A binder for this site on the DUF7662 domain-containing protein from Alphaproteobacteria faced a mixed chemical problem. Nonpolar helical surface, which favors burial away from water, lay beside charged side chains, which are costly to bury without a partner.

Target sequence: MSAPRYARLRAYLAGLEGDPATLTFETIEEIVGGELPEAARADEDWWSNEPGQIVRRQTEGWLDAGYIVADVDLERGVARFVED

Starting nanobody sequence: QVQLVESGGGSVQPGESLRLSCQASGRFYGPLINAWYRQAPGKQRELVARILIGDETNYGDSAWGRFTISRDNTRNTVYLQMTSLNVEDTAVYYCNGLFVDPVNPDSVEPYWGRGTQVTVSS

Here is the predicted structure of the unmutated complex.
């Protein structure tokens, strides 16, 4: 199994030119070409926009495109991205 | 490398319809996004329609519910069905796509067609 390629998510969101995107976890996995880690499905903090004490690799996928995660619904497996 | 070729442009009268096609060829996975843009003389290029992975669609303000983007993945072709055309729709229409490079799968690259002219005049 490949690790997710968050640079693909960055390119995808950049291609939306500021439009919001609501993506299921399954769609995100299709974009990044790999499975999201269990933490993404279980812990809302995984989706945090703050850099924190530890650099989060997944934030490359949205912060570097000029987006933030506005909402995540772990029960439905959906994340909403908006232009920062 | 991907090549995108538009077709179906032409001259029509107000109120008429056109269907644009864009065929992708080359080596690629995807696309993650397909889109149509347009540029009228002296204006900035603007989004007309976008079809995303999973077939969700977005439309620019200029479409006004008159245009429909669709895709046939078995033919690697994206369509723009345009109805109720008016003179403000006169522009060069460009196909755009975001594709995964099969040789370098970390790389995702946008490609543009050369455009097809649509002219709406009385």
């Amino acid at each position: 199994m490949s690790a997710p390629r968050y640079a693909r998510l960055r390119a995808y969101l950049a291609g939306l030119e500021g439009d919001p995107a609501t993506l299921t976890f399954e769609t995100i996995e299709e974009i990044v070409g790999g499975e999201l880690p269990e933490a993404a499905r279980a812990d809302e903090d995984w989706w945090s926009n703050e850099p924190g004490q530890i650099v989060r690799r997944q934030t490359e996928g949205w912060l570097d495109a000029g987006y933030i995660v506005a909402d995540v619904d772990l029960e439905r497996g959906v994340a909403r991205f908006v232009e920062d | 490398q991907v090549q995108l070729v538009e077709s179906g442009g032409g001259s029509v009268q107000p109120g008429e319809s056109l269907r644009l096609s864009c065929q992708a060829s080359g080596r690629f996975y995807g696309p993650l996004i397909n889109a149509w843009y347009r540029q009228a003389p002296g204006k900035q290029r603007e989004l007309v329609a976008r079809i995303l992975i999973g077939d969700e669609t977005n439309y620019g303000d200029s479409a006004w519910g008159r245009f429909t983007i669709s895709r046939d993945n078995t033919r690697n072709t994206v369509y723009l069905q345009m109805t109720s055309l008016n003179v403000e729709d006169t522009a060069v229409y460009y196909c755009n796509g975001l594709f995964v490079d099969p040789v370098n799968p970390d790389s995702v690259e946008p490609y543009w067609g050369r455009g097809t002219q649509v002219t709406v005049s009385s």

All structures were computed, and every verdict on binding was a prediction from a modelled interface, not a measurement. Numbering ran sequentially along each chain, without an antibody scheme.

## Trial 1: Position 32

With isoleucine in place of Leu32, the binder was predicted to be a far looser partner for the target. This CDR1 leucine had only grazed the target's Tyr12 and Ile31, yet the variant could not be placed reliably. Such light contacts did not explain the loss, though branching nearer the backbone may have disturbed the loop.

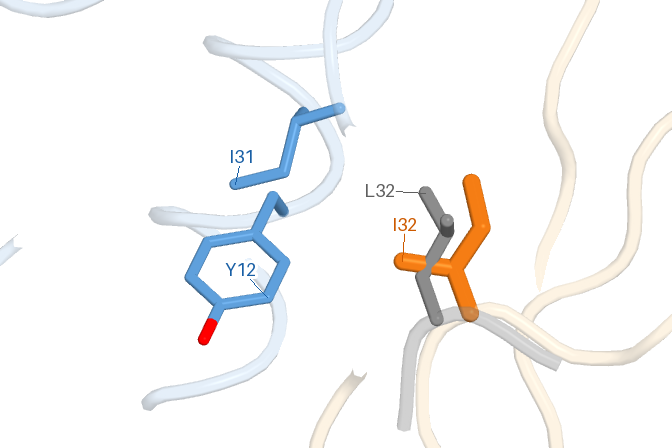
Isoleucine (orange) in place of Leu32 (gray), with target Tyr12 and Ile31 (blue). The close-ups each come from a single predicted structure, whose polar contacts are dashed; the text follows the consensus of the predictions, so the two can differ.

## Trial 2: Positions 32 and 105

Two edits were made: glycine in place of Leu32 and aspartate in place of Pro105. Predicted binding declined sharply. Pro105, in CDR3, had formed a backbone hydrogen bond with the target's Arg8, but no dependable complex now emerged. Both edits could have loosened their loops, and neither could be blamed alone.

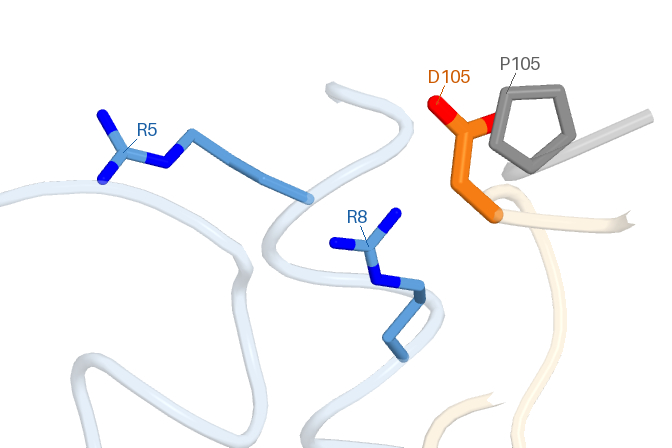
Aspartate in place of Pro105, with target Arg5 and Arg8.

## Trial 3: Position 32

The binder with histidine in place of Leu32 was predicted to fall far short of the incumbent, the best design so far. Its position on the target was uncertain. A polar ring probably substituted poorly for leucine near the target's Tyr12 and Ile31.

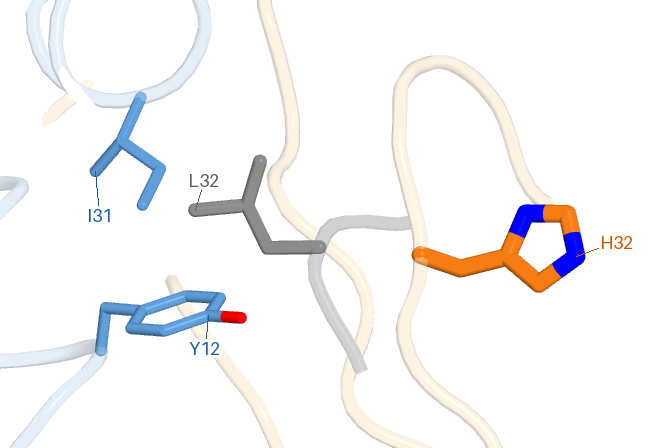
Histidine in place of Leu32, with target Tyr12 and Ile31.

## Trial 4: Positions 50 and 53

Given serine in place of Arg50 and tyrosine in place of Ile53, the binder was expected to hold far more loosely. In CDR2, Arg50 had rested against the target's Leu16 and formed salt bridges with Glu17 and Asp19, while Ile53 had covered the target's Tyr12, Glu30 and Ile31. The variant found no convincing arrangement, perhaps through lost charge, added bulk or both.

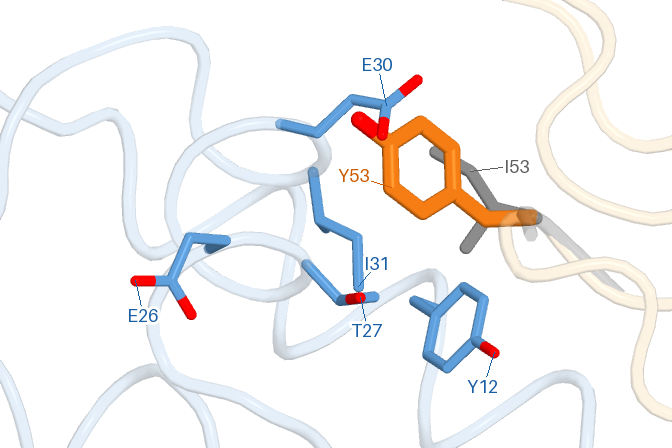
Tyrosine in place of Ile53, overlaid on the earlier pose, with target Tyr12, Glu30 and Ile31.

## Trial 5: Position 54

The next edit put aspartate in place of Gly54, and predicted binding improved. This CDR2 glycine had made no lasting contact, whereas aspartate brushed the target's Tyr12, Thr22, Leu23 and Thr27. A short polar side chain plausibly suited the threonine-bearing surface. The edit was carried forward.

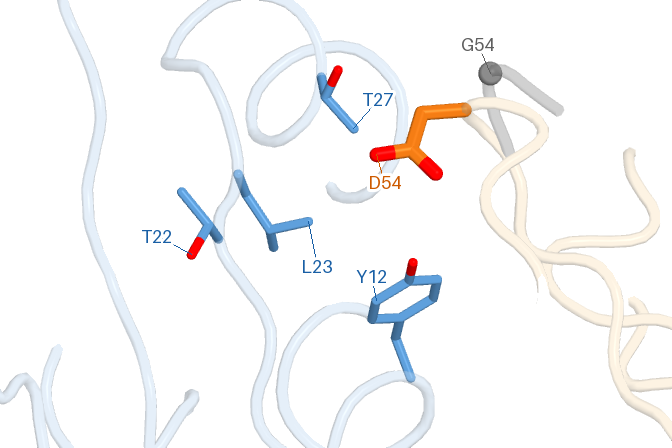
Aspartate in place of Gly54, with target Tyr12, Thr22, Leu23 and Thr27.

## Trial 6: Position 105

The binder with leucine in place of Pro105 was predicted to outbind the incumbent, and replaced it. Both residues lay against the target's Arg5 and made a backbone hydrogen bond with Arg8, so the contacts left the gain unexplained. Freedom from proline's ring may have let CDR3 settle better.

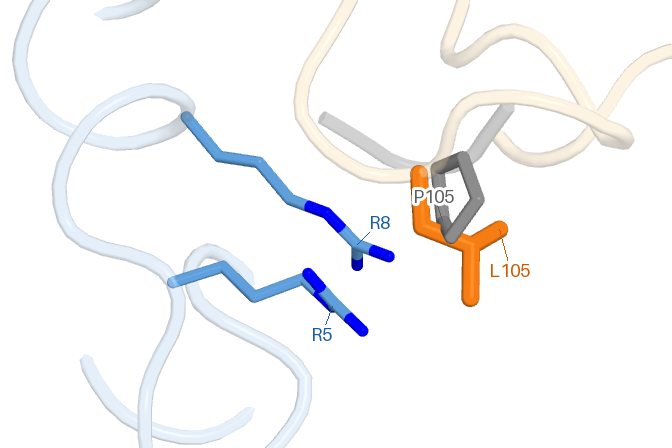
Leucine in place of Pro105, with target Arg5 and Arg8.

## Trial 7: Positions 32 and 105

Valine in place of Leu32, with isoleucine in place of Leu105, made a far looser predicted partner. In the incumbent, these leucines leaned on the target's Tyr12 and Arg5, respectively; the variant had no trustworthy placement. Both replacements branched at the beta carbon, which restricts the backbone, but their effects were not separated.

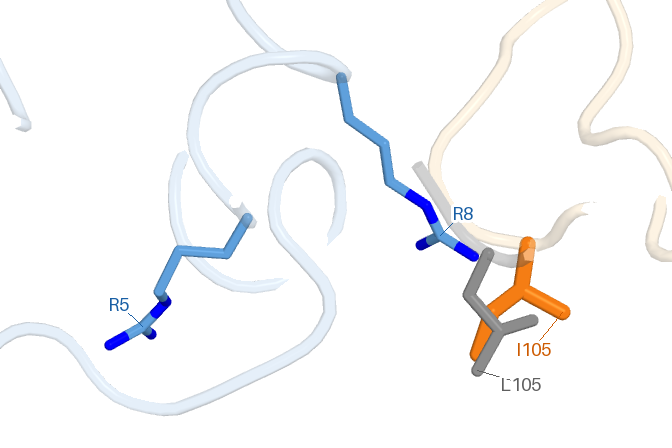
Isoleucine in place of Leu105, with target Arg5 and Arg8.

## Trial 8: Position 52

One edit was made in CDR2: isoleucine in place of Leu52. Computed binding fell steeply. The side chain shifted from the target's Leu16 to Tyr12. The binder's Ile53 lost its own packing on Tyr12, and Arg50 lost its salt bridge to target Glu17, although framework Tyr37 gained packing on that glutamate. Moving one methyl group apparently unsettled the neighbors.

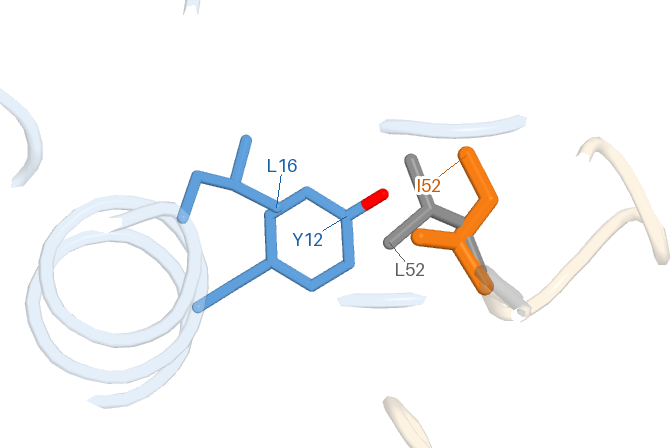
Isoleucine in place of Leu52, with target Tyr12 and Leu16.

## Trial 9: Positions 54 and 106

The binder with glycine in place of Asp54 and tryptophan in place of Asp106 greatly underperformed the incumbent in prediction. Glycine undid an earlier gain, surrendering contact with the target's Thr27. In CDR3, tryptophan traded a salt bridge with the target's Arg5 for packing against Pro4. Either loss could have mattered, and a new hydrogen bond from binder Arg50 to the backbone of target Leu16 did not compensate.

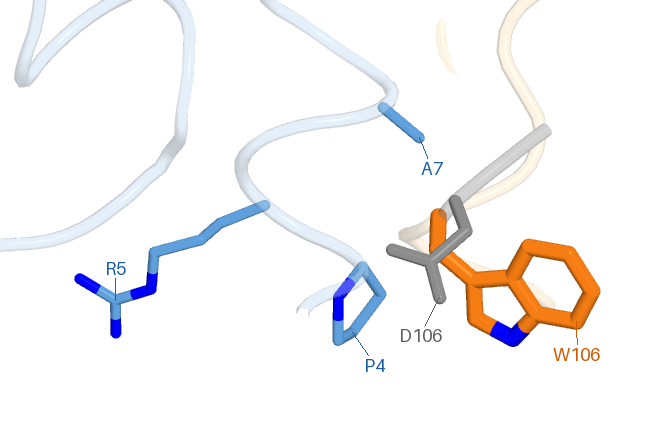
Tryptophan in place of Asp106, with target Pro4, Arg5 and Ala7.

## Trial 10: Position 98

With asparagine in place of Leu98, the binder was expected to grip far more weakly. This CDR3 leucine had sat against the target's Ala11, and no reliable complex was obtained without it. An amide probably fitted poorly beside a methyl group that offered no hydrogen bonds.

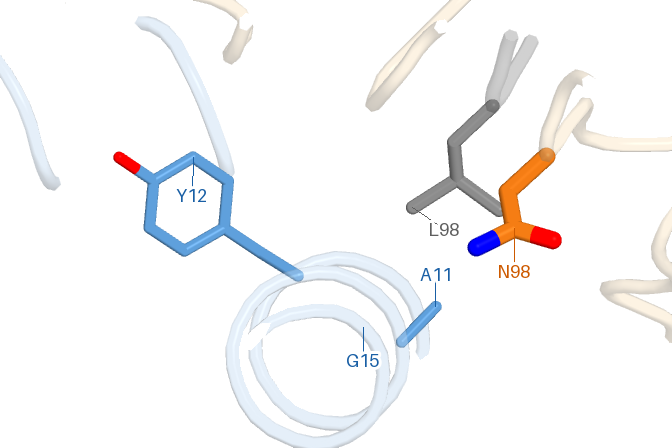
Asparagine in place of Leu98, with target Ala11, Tyr12 and Gly15.

## Trial 11: Position 33

CDR1 received phenylalanine in place of Ile33, and predicted binding stayed about the same. The ring kept isoleucine's contacts with the target's Tyr12 and Gly15 and also reached Leu16. The binder's Leu52 lost touch with Leu16, while its Tyr37 gained packing on target Glu17. Gains and losses seemed to cancel, and Ile33 was retained.

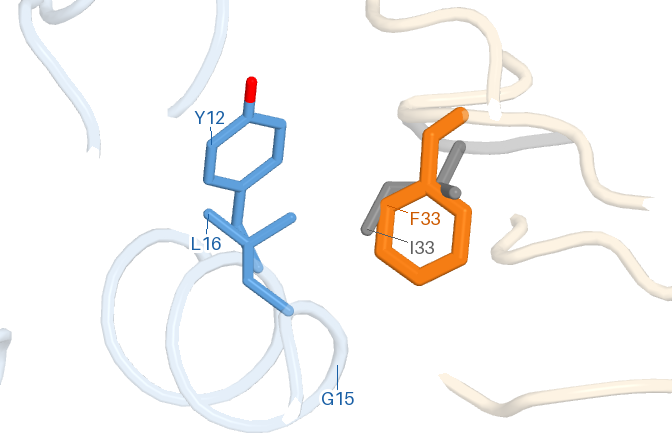
Phenylalanine in place of Ile33, with target Tyr12, Gly15 and Leu16.

## Trial 12: Positions 106 and 108

The binder with lysine in place of Asp106 and leucine in place of Val108 was predicted to trail the incumbent badly. Asp106 had paired with the target's Arg5, and Val108 had nestled against the target's Arg8 and Ala11. No clear binding geometry remained. Charge repulsion and crowding were both plausible causes.

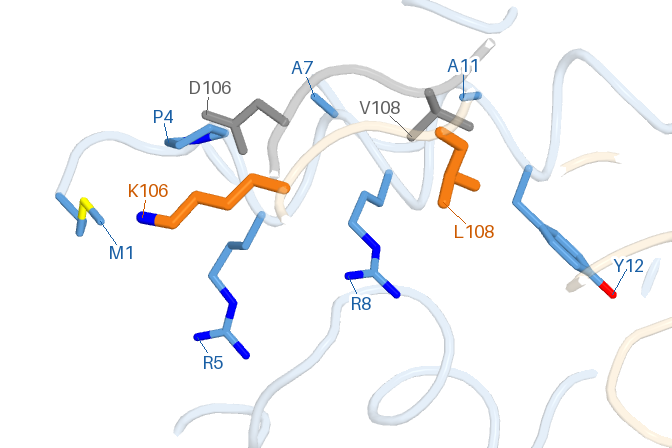
Lysine in place of Asp106 and leucine in place of Val108, with target Arg5, Arg8 and Ala11.

## Trial 13: Position 50

Histidine in place of Arg50 gave the target a far looser predicted partner, with no well-defined placement. Shorter and mostly neutral, histidine probably could not reproduce arginine's salt bridges to the target's Glu17 and Asp19 or its packing along Leu16. Unlike trial 4, this edit isolated the position.

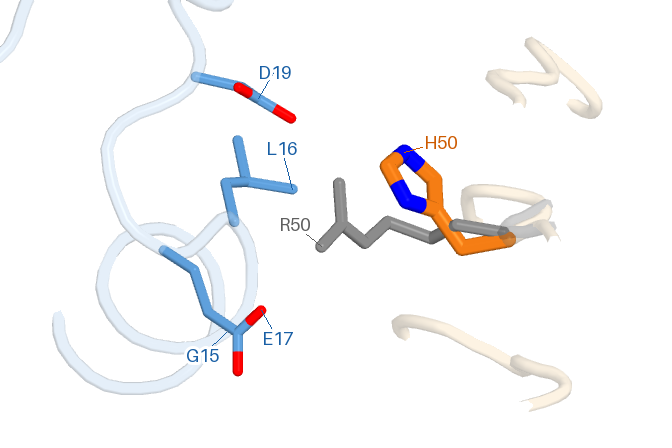
Histidine in place of Arg50, overlaid on the earlier pose, with target Leu16, Glu17 and Asp19.

## Trial 14: Position 33

A single edit put threonine in place of Ile33. Modelled binding dropped sharply, and the complex became uncertain. Isoleucine and phenylalanine had both covered the target's Tyr12 and Gly15, which suggested that threonine was too small or too polar for that surface.

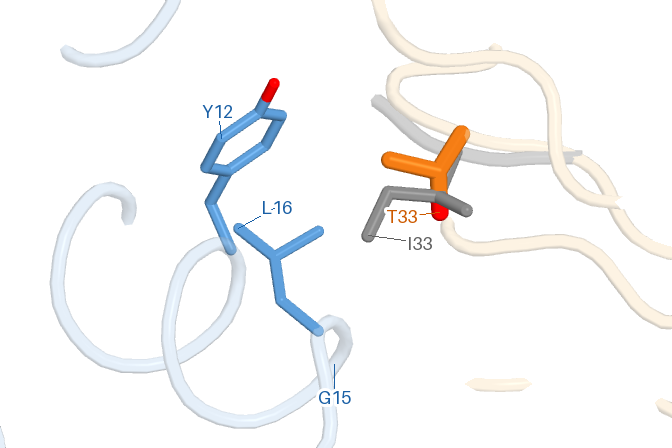
Threonine in place of Ile33, overlaid on the earlier pose, with target Tyr12, Gly15 and Leu16.

## Trial 15: Positions 31 and 58

The binder with isoleucine in place of Pro31 and histidine in place of Asn58 was predicted to outbind the incumbent. Position 31, in CDR1, made no persistent contact before or after. In CDR2, Asn58 had only skimmed the target's Asp19, whereas histidine lay against it and formed a hydrogen bond. The binder's Asp106 also gained packing on target Arg5. Histidine offered the more visible explanation, but neither edit was tested alone. Both were carried forward.

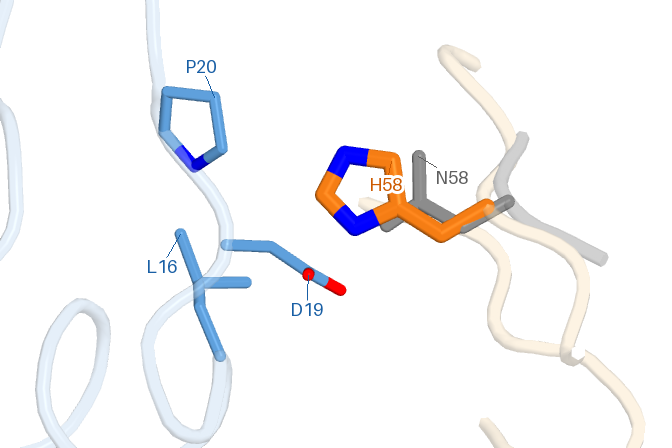
Histidine in place of Asn58, with target Leu16, Asp19 and Pro20.

## Trial 16: Position 34

With serine in place of Asn34, the binder was predicted to be an essentially unchanged partner. Neither small polar residue engaged the target steadily from this CDR1 position, which probably explained the indifference. Asn34 stayed.

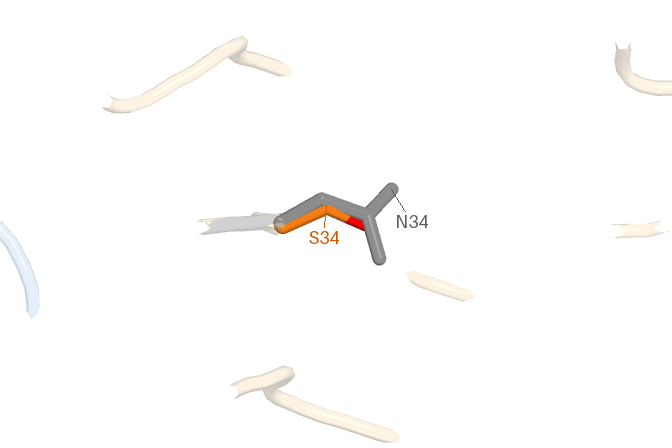
Serine in place of Asn34, with no target residue close enough to draw.

## Trial 17: Positions 103 and 104

Two edits were made in CDR3: aspartate in place of Val103 and aspartate in place of Asn104. Predicted binding hardly changed. Neither position held a contact before or after, so the added charges apparently found no partners. The edits were not kept.

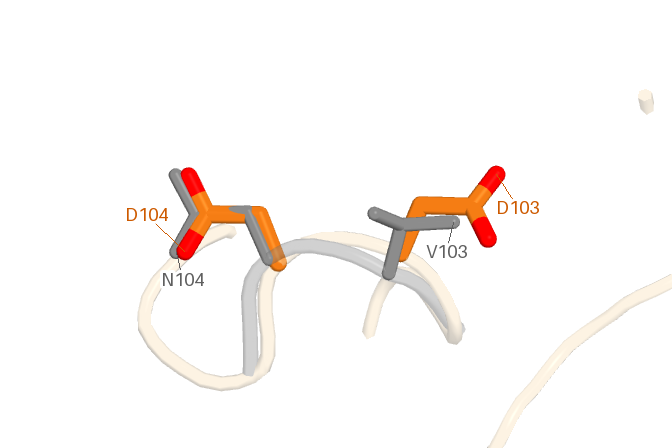
Aspartates in place of Val103 and Asn104, with no target residue close enough to draw.

## The resulting design

The best design came from trial 15 and carried Ile31, Asp54, His58 and Leu105. It was predicted to bind far better than the starting nanobody, and its interface was modelled with confidence.

Final sequence: QVQLVESGGGSVQPGESLRLSCQASGRFYGILINAWYRQAPGKQRELVARILIDDETHYGDSAWGRFTISRDNTRNTVYLQMTSLNVEDTAVYYCNGLFVDPVNLDSVEPYWGRGTQVTVSS

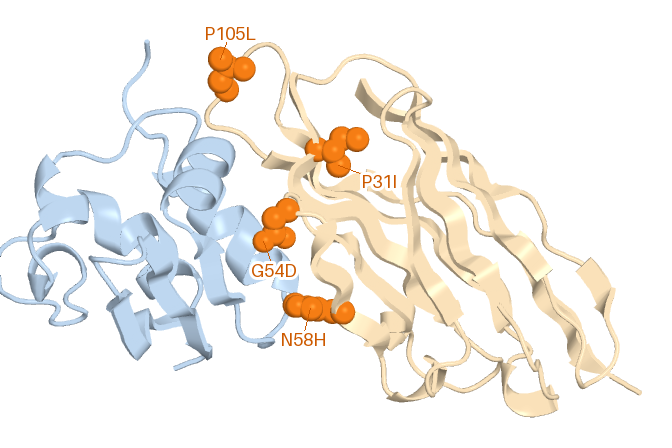
The final complex, with the target pale blue, the binder pale orange and side chains differing from the start as orange spheres.

The predictions favored a nonpolar center, with the binder's Leu32, Ile33, Leu52 and Ile53 gathered around the target's Tyr12 and, between them, reaching Gly15, Leu16 and Ile31. Shape mattered alongside hydrophobicity: positions 32 and 52 preferred leucine to its isomer, whereas position 33 accepted an aromatic ring.

Around that center, they favored complementary polar groups. The binder's Arg50 bridged the target's Glu17 and Asp19, supported by hydrogen bonds from binder Tyr37 and His58, while Asp54 met target Thr27. In CDR3, acidic Asp106 paired with target Arg5, and aliphatic Val100, Leu105 and Val108 lined the target's Arg5, Arg8 and Ala11.

The predictions argued against beta branching at binder positions 32 and 52, polar replacements at 32, 33 and 98, and loss of Arg50. Removing Asp106 also looked unfavorable, although it was only tried alongside other edits.